# A Nanobody Against a Four-Helix Bundle Protein

The target is a four-helix bundle protein from the FCB group of bacteria, possibly one domain of a longer chain.

Target sequence: MRQNDLLIRTFTFGVNCLKFLRILPNDPEGKLIRFQLGKSATSIGANYEESQTGSSKADFKNKVKIALREARESNFWLRVLEKLDGYDSEEFKALLNESNELKNILATIVNNTKL

Its site combines a helical stretch carrying Lys19, Phe20, Arg22 and Ile23, the following loop with Pro25 and Asn26, and a second loop from Asp85 to Ser89. Nearby helices contribute Lys31, Arg34 and Glu91. The binder is a 126-residue nanobody, numbered sequentially rather than by antibody convention.

Starting binder: DVQLVESGGGLVQAGGSLRLSCAASGFTFSDYAMYWGRQAPGKGREWVSGISDDGTMTAYASSVKGRFTISRDNAKNTLYLQMNNLKPEDTALYYCVKGPFYFTEDEPGWDDFEYWGQGTQVTVSS

Backbone model:
């Protein structure tokens, strides 16, 4: 994946998660998951974008590791939502799938970045 | 002043269909998520469905999924709920609800949202 494509993809994922979270009922589990997922999902792109401005290969790898951690957390919260009622739309499934793909892409970048 | 006016309710036989409409005014409709809620006799308010500001994301309560379709027309400031294969359990007063501009951990609970319509009655006979 080209650098600009992943920047756009991680940014877009965060935005789409926020749009989806907006339409959920504001019950106790919704409040918890909405806050946690909104924070983690938007942090993927924020950290990946910061990795592009680093001054060393070690700094790049470290920032991508942070983005990876956020992608893993986002995938976790989406899997929690999948087990609750009302989270089986095609839009939701697309978000869940994208979180898993971003997790795998970022993990590959970390593994391939040799210091 | 925010106004939400529901219409399209009525009496229908089980298995039938109705289409609800909500005319919105007093705010920039296209900036807000919108919801349908309902209240059956003797029960609390129930979230039924939600739709994002641009209409690209939808969500449904499990009790209505596959039978109800939420949609919006931002050019007409109108929210819709297409209800198919209606059941007696769907009998309720249905409300149009203005959603948040964005989420925070301080958002009010479902029953504390400030702007609700007056509701339109749906009665499903067996």
């Amino acid at each position: 994946m080209r650098q600009n494509d992943l920047l756009i993809r991680t940014f877009t994922f965060g935005v789409n998660c926020l749009k989806f979270l907006r339409i959920l009922p504001n019950d106790p589990e919704g409040k918890l998951i909405r806050f946690q997922l909104g924070k983690s999902a938007t942090s993927i792109g924020a950290n990946y974008e910061e990795s592009q401005t680093g001054s060393s290969k070690a700094d790049f790898k470290n920032k991508v590791k942070i983005a990876l951690r956020e992608a893993r957390e986002s995938n976790f919260w989406l899997r929690v939502l999948e087990k609750l009622d009302g989270y089986d739309s095609e839009e939701f499934k697309a978000l869940l799938n994208e979180s898993n793909e971003l997790k795998n892409i970022l993990a590959t970048i970390v593994n391939n970045t040799k210091l | 002043d925010v106004q939400l006016v529901e219409s399209g309710g009525g009496l229908v036989q089980a298995g039938g269909s109705l289409r609800l409409s909500c005319a919105a005014s007093g705010f920039t409709f296209s900036d807000y998520a919108m919801y349908w809620g309902r209240q059956a006799p003797g029960k609390g308010r129930e979230w039924v469905s939600g739709i994002s500001d641009d209409g690209t994301m939808t969500a449904y309560a499990s009790s209505v999924k596959g039978r109800f379709t939420i949609s919006r027309d931002n050019a007409k400031n109108t929210l819709y709920l297409q209800m198919n294969n209606l059941k007696p359990e769907d009998t309720a007063l249905y409300y149009c609800v203005k959603g948040p501009f964005y989420f925070t951990e301080d958002e009010p609970g479902w029953d504390d949202f400030e702007y609700w319509g007056q509701g339109t009655q749906v009665t499903v006979s067996s």

Each candidate makes one substitution in the incumbent, the best design so far. All structures and outcomes here are computed predictions, untested by experiment.

## Gly99→Ala

Binder Gly99, in CDR3, has no lasting contact with the target. Swapping in alanine is predicted to leave the nanobody a weaker binder, so glycine stays.

The candidate has no reliable bound pose, and contacts cannot explain the loss. The loop may need glycine's small size or backbone freedom.

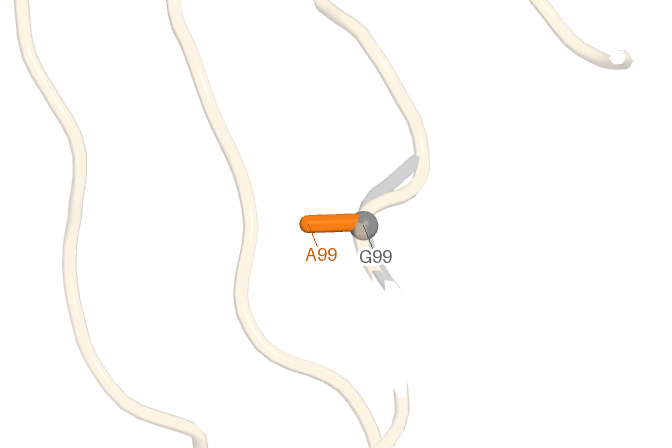
Gly99→Ala overlaid on the incumbent's pose, with old side chains gray, new ones orange and target residues blue throughout, though none is near enough to appear here. These views use one predicted model apiece and draw its polar contacts as dashes; the text follows the consensus of the predictions, so the two can differ.

## Thr58→Val

Binder Thr58, in CDR2, only brushes target Phe20, Ile23, Ser89 and Glu91. Against the target, Thr58→Val makes for a better predicted binder, which becomes the incumbent.

The backbone of Val58 hydrogen-bonds to target Ser89. Valine keeps threonine's branched shape but replaces its hydroxyl with a methyl, so it probably helps indirectly, by settling the strand against the target loop.

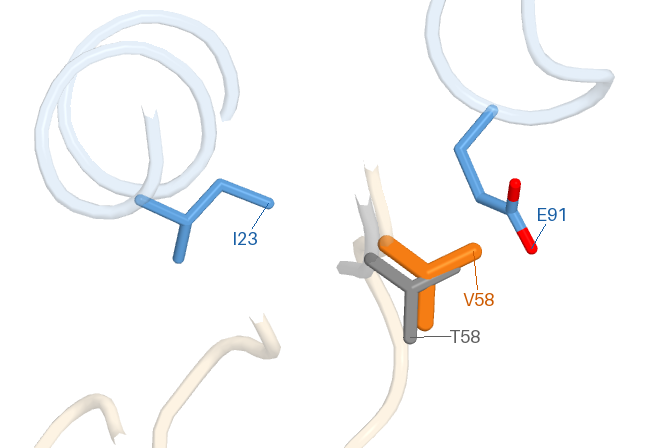
Thr58→Val with target Ile23 and Glu91.

## Ser52→Lys

Binder Ser52, also in CDR2, lies in light contact with target Lys19 and Ile23. The bottom line on Ser52→Lys is much poorer predicted binding, and serine is retained.

No dependable pose emerges. A long, positive side chain plausibly crowds this spot and repels target Lys19.

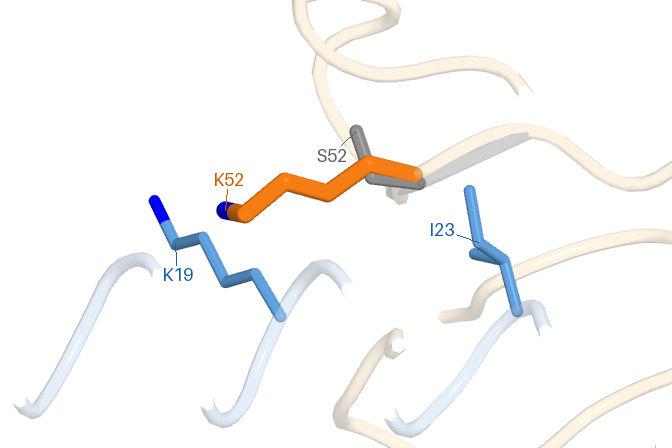
Ser52→Lys overlaid on the incumbent's pose, with target Lys19 and Ile23.

## Ala33→Pro

In the incumbent, CDR1 residue Ala33 grazes target Arg22 and Ile23. Taken on its own, Ala33→Pro appears to strongly disfavor modelled binding, and it is dropped.

The candidate cannot be placed on the target with confidence. Proline restricts the backbone and removes an amide hydrogen, which this version of the interface may be unable to accommodate.

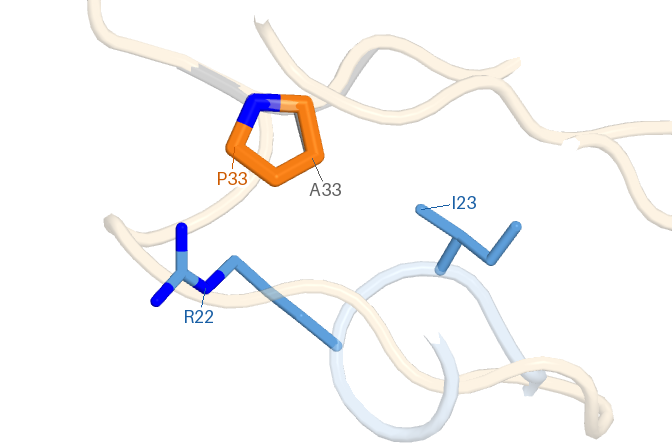
Ala33→Pro overlaid on the incumbent's pose, with target Arg22 and Ile23.

## Tyr102→Ile

Binder Tyr102, in CDR3, makes only marginal contact with target Arg22. The Tyr102→Ile candidate, set against the incumbent, is predicted to bind more weakly and is not kept.

Ile102 has no persistent target contact. Elsewhere, binder Trp110 comes to rest on target Pro25, while binder Val58 loses its hydrogen bond to target Ser89. The tyrosine may therefore influence how the whole nanobody sits.

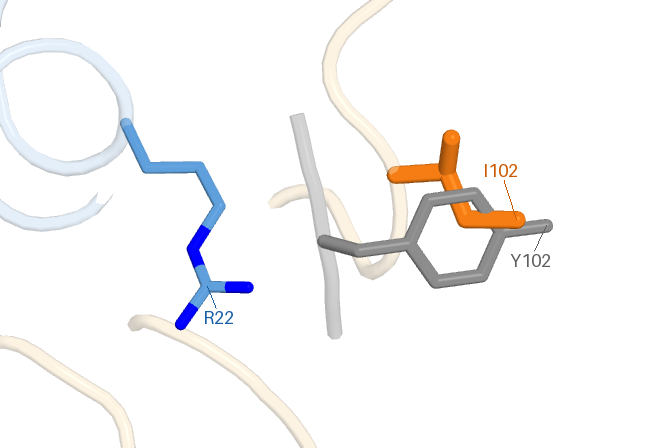
Tyr102→Ile with target Arg22.

## Glu107→Thr

Binder Glu107, in CDR3, formed a salt bridge with target Arg34 at the start, but in the incumbent merely skims target Asn26 and Lys31. Swapping in threonine is expected to give a stronger binder, and it is carried forward with Val58.

The Thr107 backbone hydrogen-bonds to target Asn26 and Lys31. Binder Trp47, Ala59 and Phe103 gain packing against target Tyr87, Phe20 and Arg22 respectively, although Phe103 leaves target Leu18. A shorter, uncharged side chain may let the loop's backbone approach more closely.

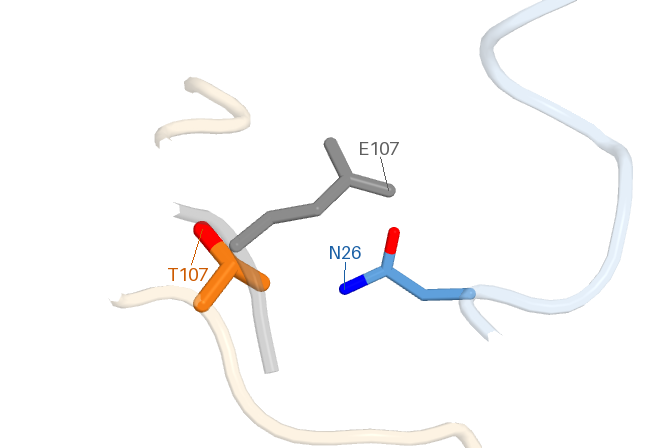
Glu107→Thr with target Asn26, the earlier binder overlaid on the candidate's pose.

## Gly109→Leu

Binder Gly109, in CDR3, sits just within reach of target Asn26 and Lys31. Against the target, leucine here makes for a worse predicted binder, so the incumbent stands.

Leu109 packs against target Asp27 and Pro28. The backbones of binder Glu105 and Trp110 gain hydrogen bonds to target Lys31 and Asn26 respectively, while binder Ala59 loses its packing on target Phe20. Added contacts need not mean improvement: their benefit may be outweighed by strain in a turn suited to glycine.

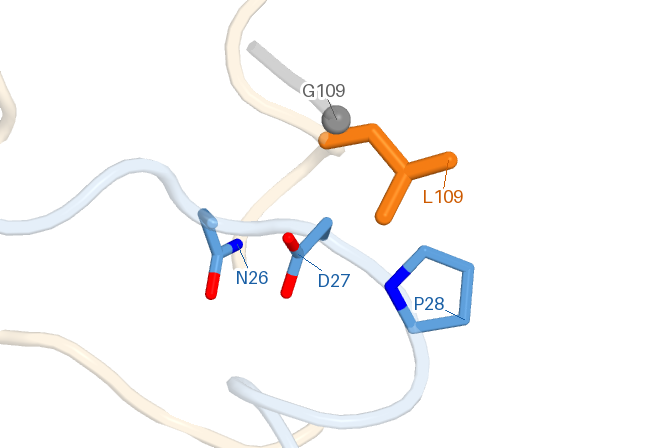
Gly109→Leu with target Asn26, Asp27 and Pro28.

## Ala33→Lys

Binder Ala33 still rests lightly beside target Arg22 and Ile23. The verdict on Ala33→Lys is far poorer computed binding, and alanine remains.

The bound arrangement becomes uncertain. The likely difficulty is a long, positive side chain next to target Arg22, where there was only a methyl group.

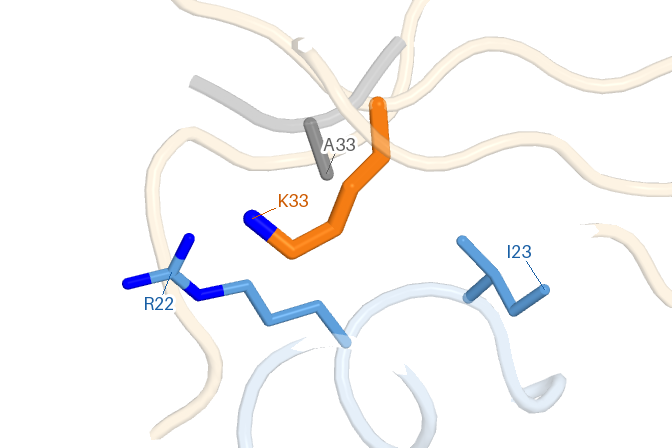
Ala33→Lys with target Arg22 and Ile23.

## Phe113→Tyr

Binder Phe113, in CDR3, lies against target Asn26. By itself, Phe113→Tyr appears to favor predicted binding, and it joins Val58 and Thr107 in the incumbent.

Tyr113 keeps the packing and hydrogen-bonds to the backbone of target Asn26, so its added hydroxyl is the likely source of the gain. Binder Trp110 also forms a backbone-to-backbone bond with that asparagine, and binder Ser62 packs against target Asp85 and bonds to its backbone. Binder Thr107 gives up its bond to target Lys31.

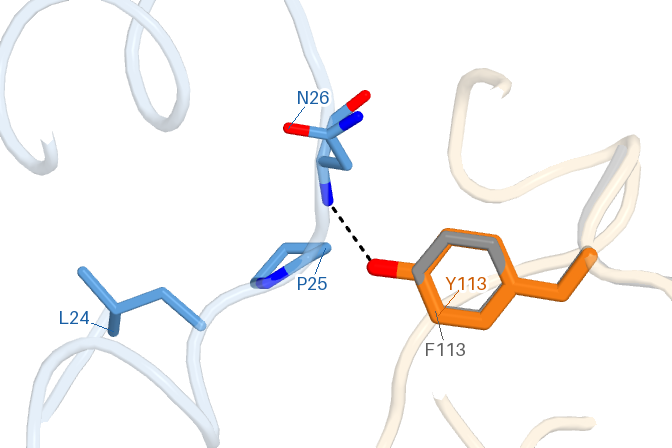
Phe113→Tyr with target Leu24, Pro25 and Asn26.

## Gly109→Gln

Binder Gly109 now has only faint contact with target Asn26. Set against the incumbent, the Gly109→Gln candidate is a weaker predicted binder and is discarded.

Gln109 just brushes target Asn26, Asp27 and Pro28. Both a polar and a hydrophobic replacement have now lost ground, suggesting that glycine's flexibility or compactness is what matters.

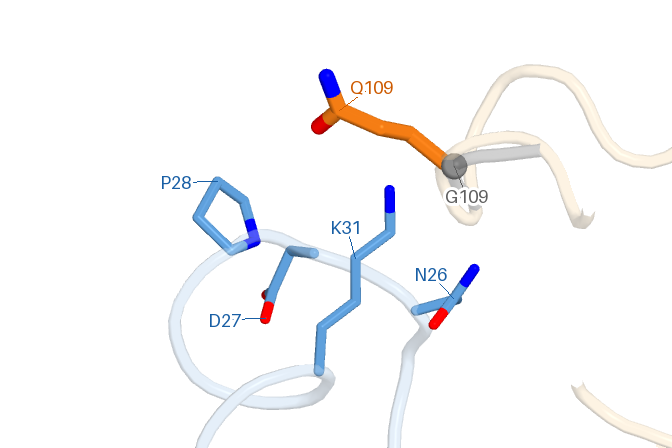
Gly109→Gln with target Asn26, Asp27, Pro28 and Lys31.

## Ala33→Pro, with Thr107 and Tyr113 present

In the current incumbent, Ala33 packs against target Arg22. Swapping in proline is predicted to leave the nanobody about as good a binder, and the incumbent keeps alanine.

Pro33 lightly touches target Arg22 and Ile23. The same substitution was very costly earlier, so its effect depends on the surrounding design. Perhaps the intervening CDR3 substitutions together secure the interface enough to tolerate it.

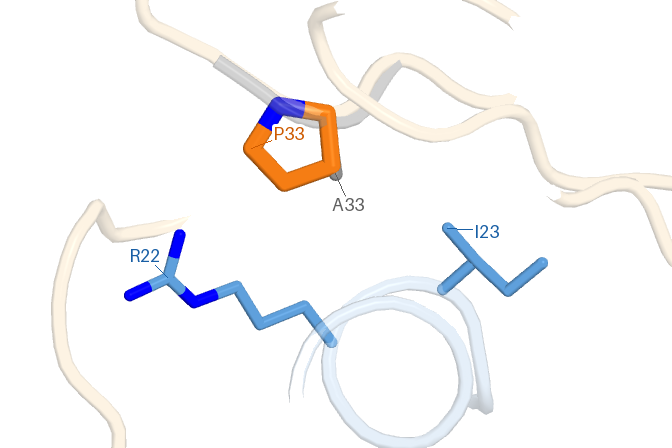
Ala33→Pro with target Arg22 and Ile23.

## Phe103→Leu

Binder Phe103, in CDR3, nestles against target Arg22, Asn26 and Arg34. Against the target, Phe103→Leu makes for a much worse modelled binder, and phenylalanine stays.

Leu103 only grazes target Leu21 and Arg22. Binder Glu105 and Thr107 gain backbone bonds to target Lys31, but binder Met57 and Tyr60 lose packing on target Leu95 and Ser89, and binder Ser62 loses its bond to target Asp85. Hydrophobicity alone seems insufficient; a broad, flat ring probably fits the arginines better.

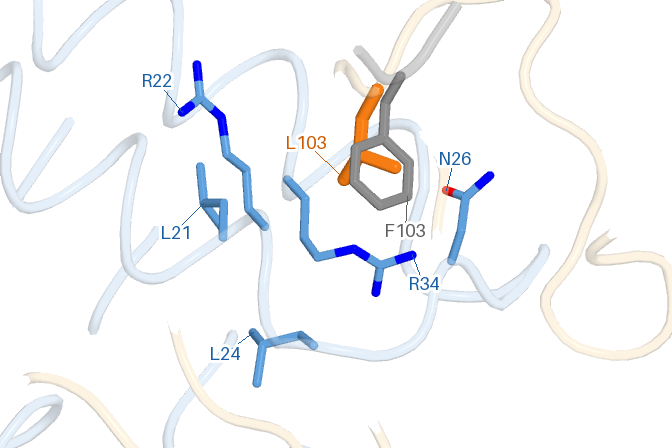
Phe103→Leu with target Leu21, Arg22, Leu24, Asn26 and Arg34.

## Tyr113→Leu

Binder Tyr113 packs against target Asn26 and bonds to its backbone. The bottom line on Tyr113→Leu is far poorer predicted binding, so tyrosine is kept.

Leu113, with neither ring nor hydroxyl, makes no sustained target contact. Binder Trp47 and Ser62 lose their bonds to the backbones of target Ile23 and Asp85, and binder Tyr60 no longer packs against target Ser89. The tyrosine seems to steady the wider interface.

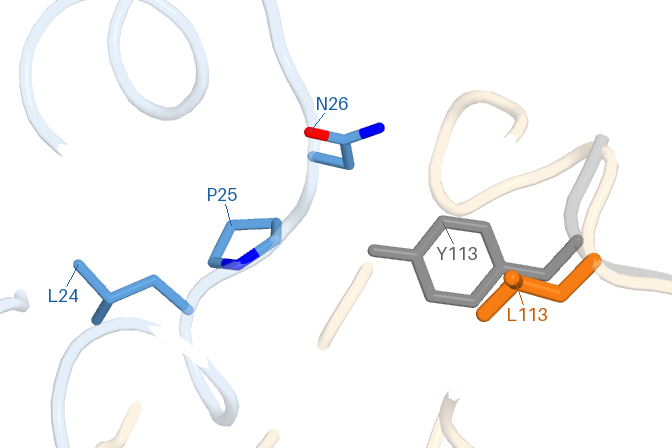
Tyr113→Leu with target Leu24, Pro25 and Asn26.

## Asp53→Phe

Binder Asp53, in CDR2, began in a salt bridge with target Arg22 but now scarcely contacts it. Taken alone, Asp53→Phe appears to heavily disfavor computed binding and is rejected.

No trustworthy pose is found. Aspartate may complement this positive patch even without a steady salt bridge, or the bulky ring may simply not fit.

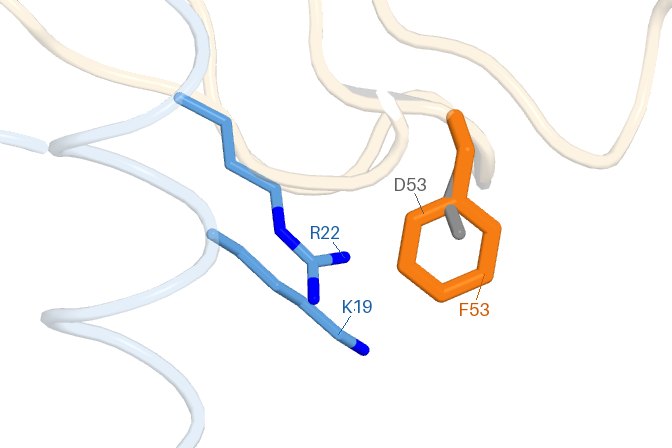
Asp53→Phe overlaid on the incumbent's pose, with target Lys19 and Arg22.

## Tyr35→Asp

Binder Tyr35, in CDR1, hydrogen-bonds to the backbone of target Arg22 and leans on target Ile23. Compared with the incumbent, the Tyr35→Asp candidate is predicted to be a far weaker binder and is set aside.

Asp35 hardly reaches target Ile23. Binder Trp47 loses its bond to target Ile23 and its packing on target Tyr87, while binder Ala59 trades target Phe20 for Tyr87. Aspartate is probably too short to replace tyrosine, whatever its attraction to nearby positive charge.

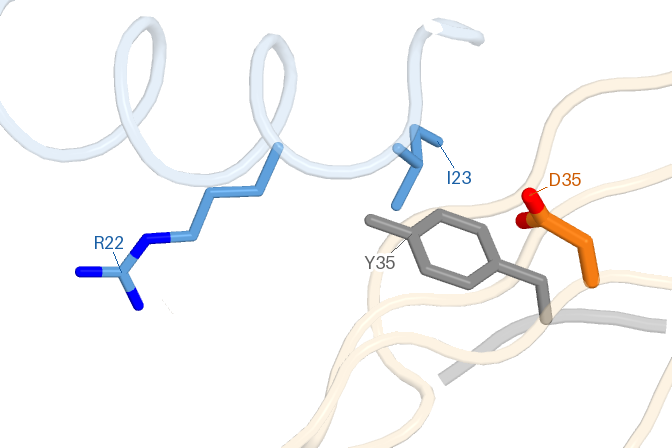
Tyr35→Asp with target Arg22 and Ile23.

## Trp110→Leu

Binder Trp110, in CDR3, rests on target Pro25 and pairs backbone to backbone with target Asn26. Swapping in leucine is expected to leave a much weaker binder, and tryptophan remains.

Leu110 retains only a glancing contact with target Asn26. Binder Trp47 loses its bond to target Ile23, and binder Tyr60 loses its backbone bond to target Asp88 and its packing on target Ser89. Aromatic rings pack well against proline, and that fit likely holds the binder's backbone in position.

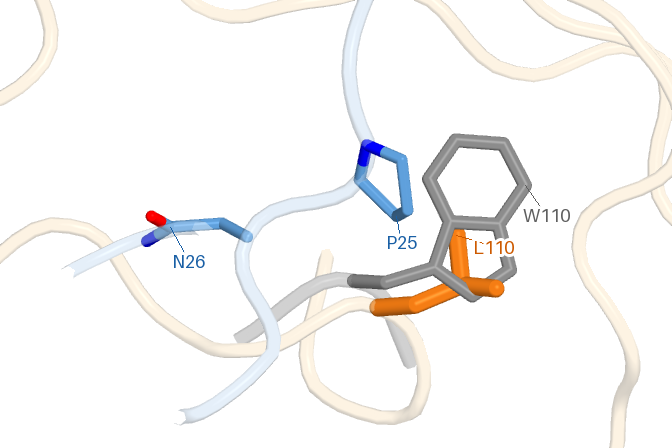
Trp110→Leu with target Pro25 and Asn26.

## Thr58→Val + Glu107→Thr + Phe113→Tyr

The best design overall carries Thr58→Val + Glu107→Thr + Phe113→Tyr. It is predicted to bind far better than the starting nanobody, and its interface is modelled with confidence.

Final binder: DVQLVESGGGLVQAGGSLRLSCAASGFTFSDYAMYWGRQAPGKGREWVSGISDDGTMVAYASSVKGRFTISRDNAKNTLYLQMNNLKPEDTALYYCVKGPFYFTEDTPGWDDYEYWGQGTQVTVSS

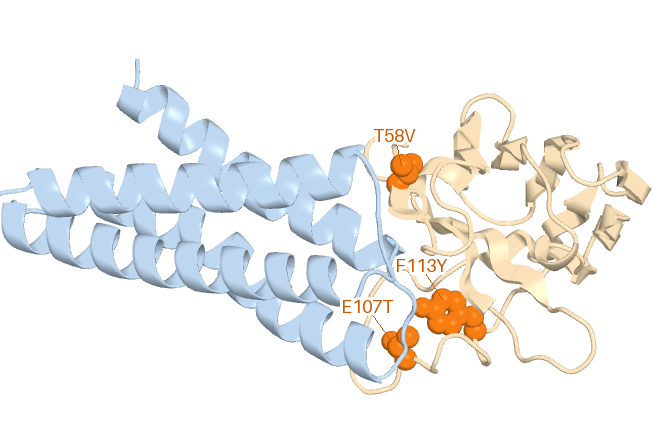
The whole final complex, with the target pale blue, the binder pale orange and the side chains that differ from the start as orange spheres.

## What this target wants from a binder

The predictions favor aromatic side chains around target residues 22 to 26. Binder Tyr35 and Tyr113 combine packing with hydrogen bonds to the target backbone, binder Phe103 meets target Arg22 and Arg34, and binder Trp110 covers target Pro25. They also favor valine at binder position 58 and threonine at 107, whose backbones bond to target Ser89 and Asn26 respectively.

In the final model, binder Asp54 and Lys65 form salt bridges with target Lys19 and Asp88, while binder Trp47, Met57, Ala59, Tyr60 and Ser62 extend the contact across the helices and second loop. These positions were never varied, so their preferences remain unknown.

The predictions disfavor leucine at binder positions 103, 110 and 113, aspartate at 35, lysine at 33 or 52 beside the target's positive patch, and phenylalanine in place of Asp53. They also favor keeping binder Gly99, Tyr102 and Gly109: a residue with little target contact is not necessarily free to change.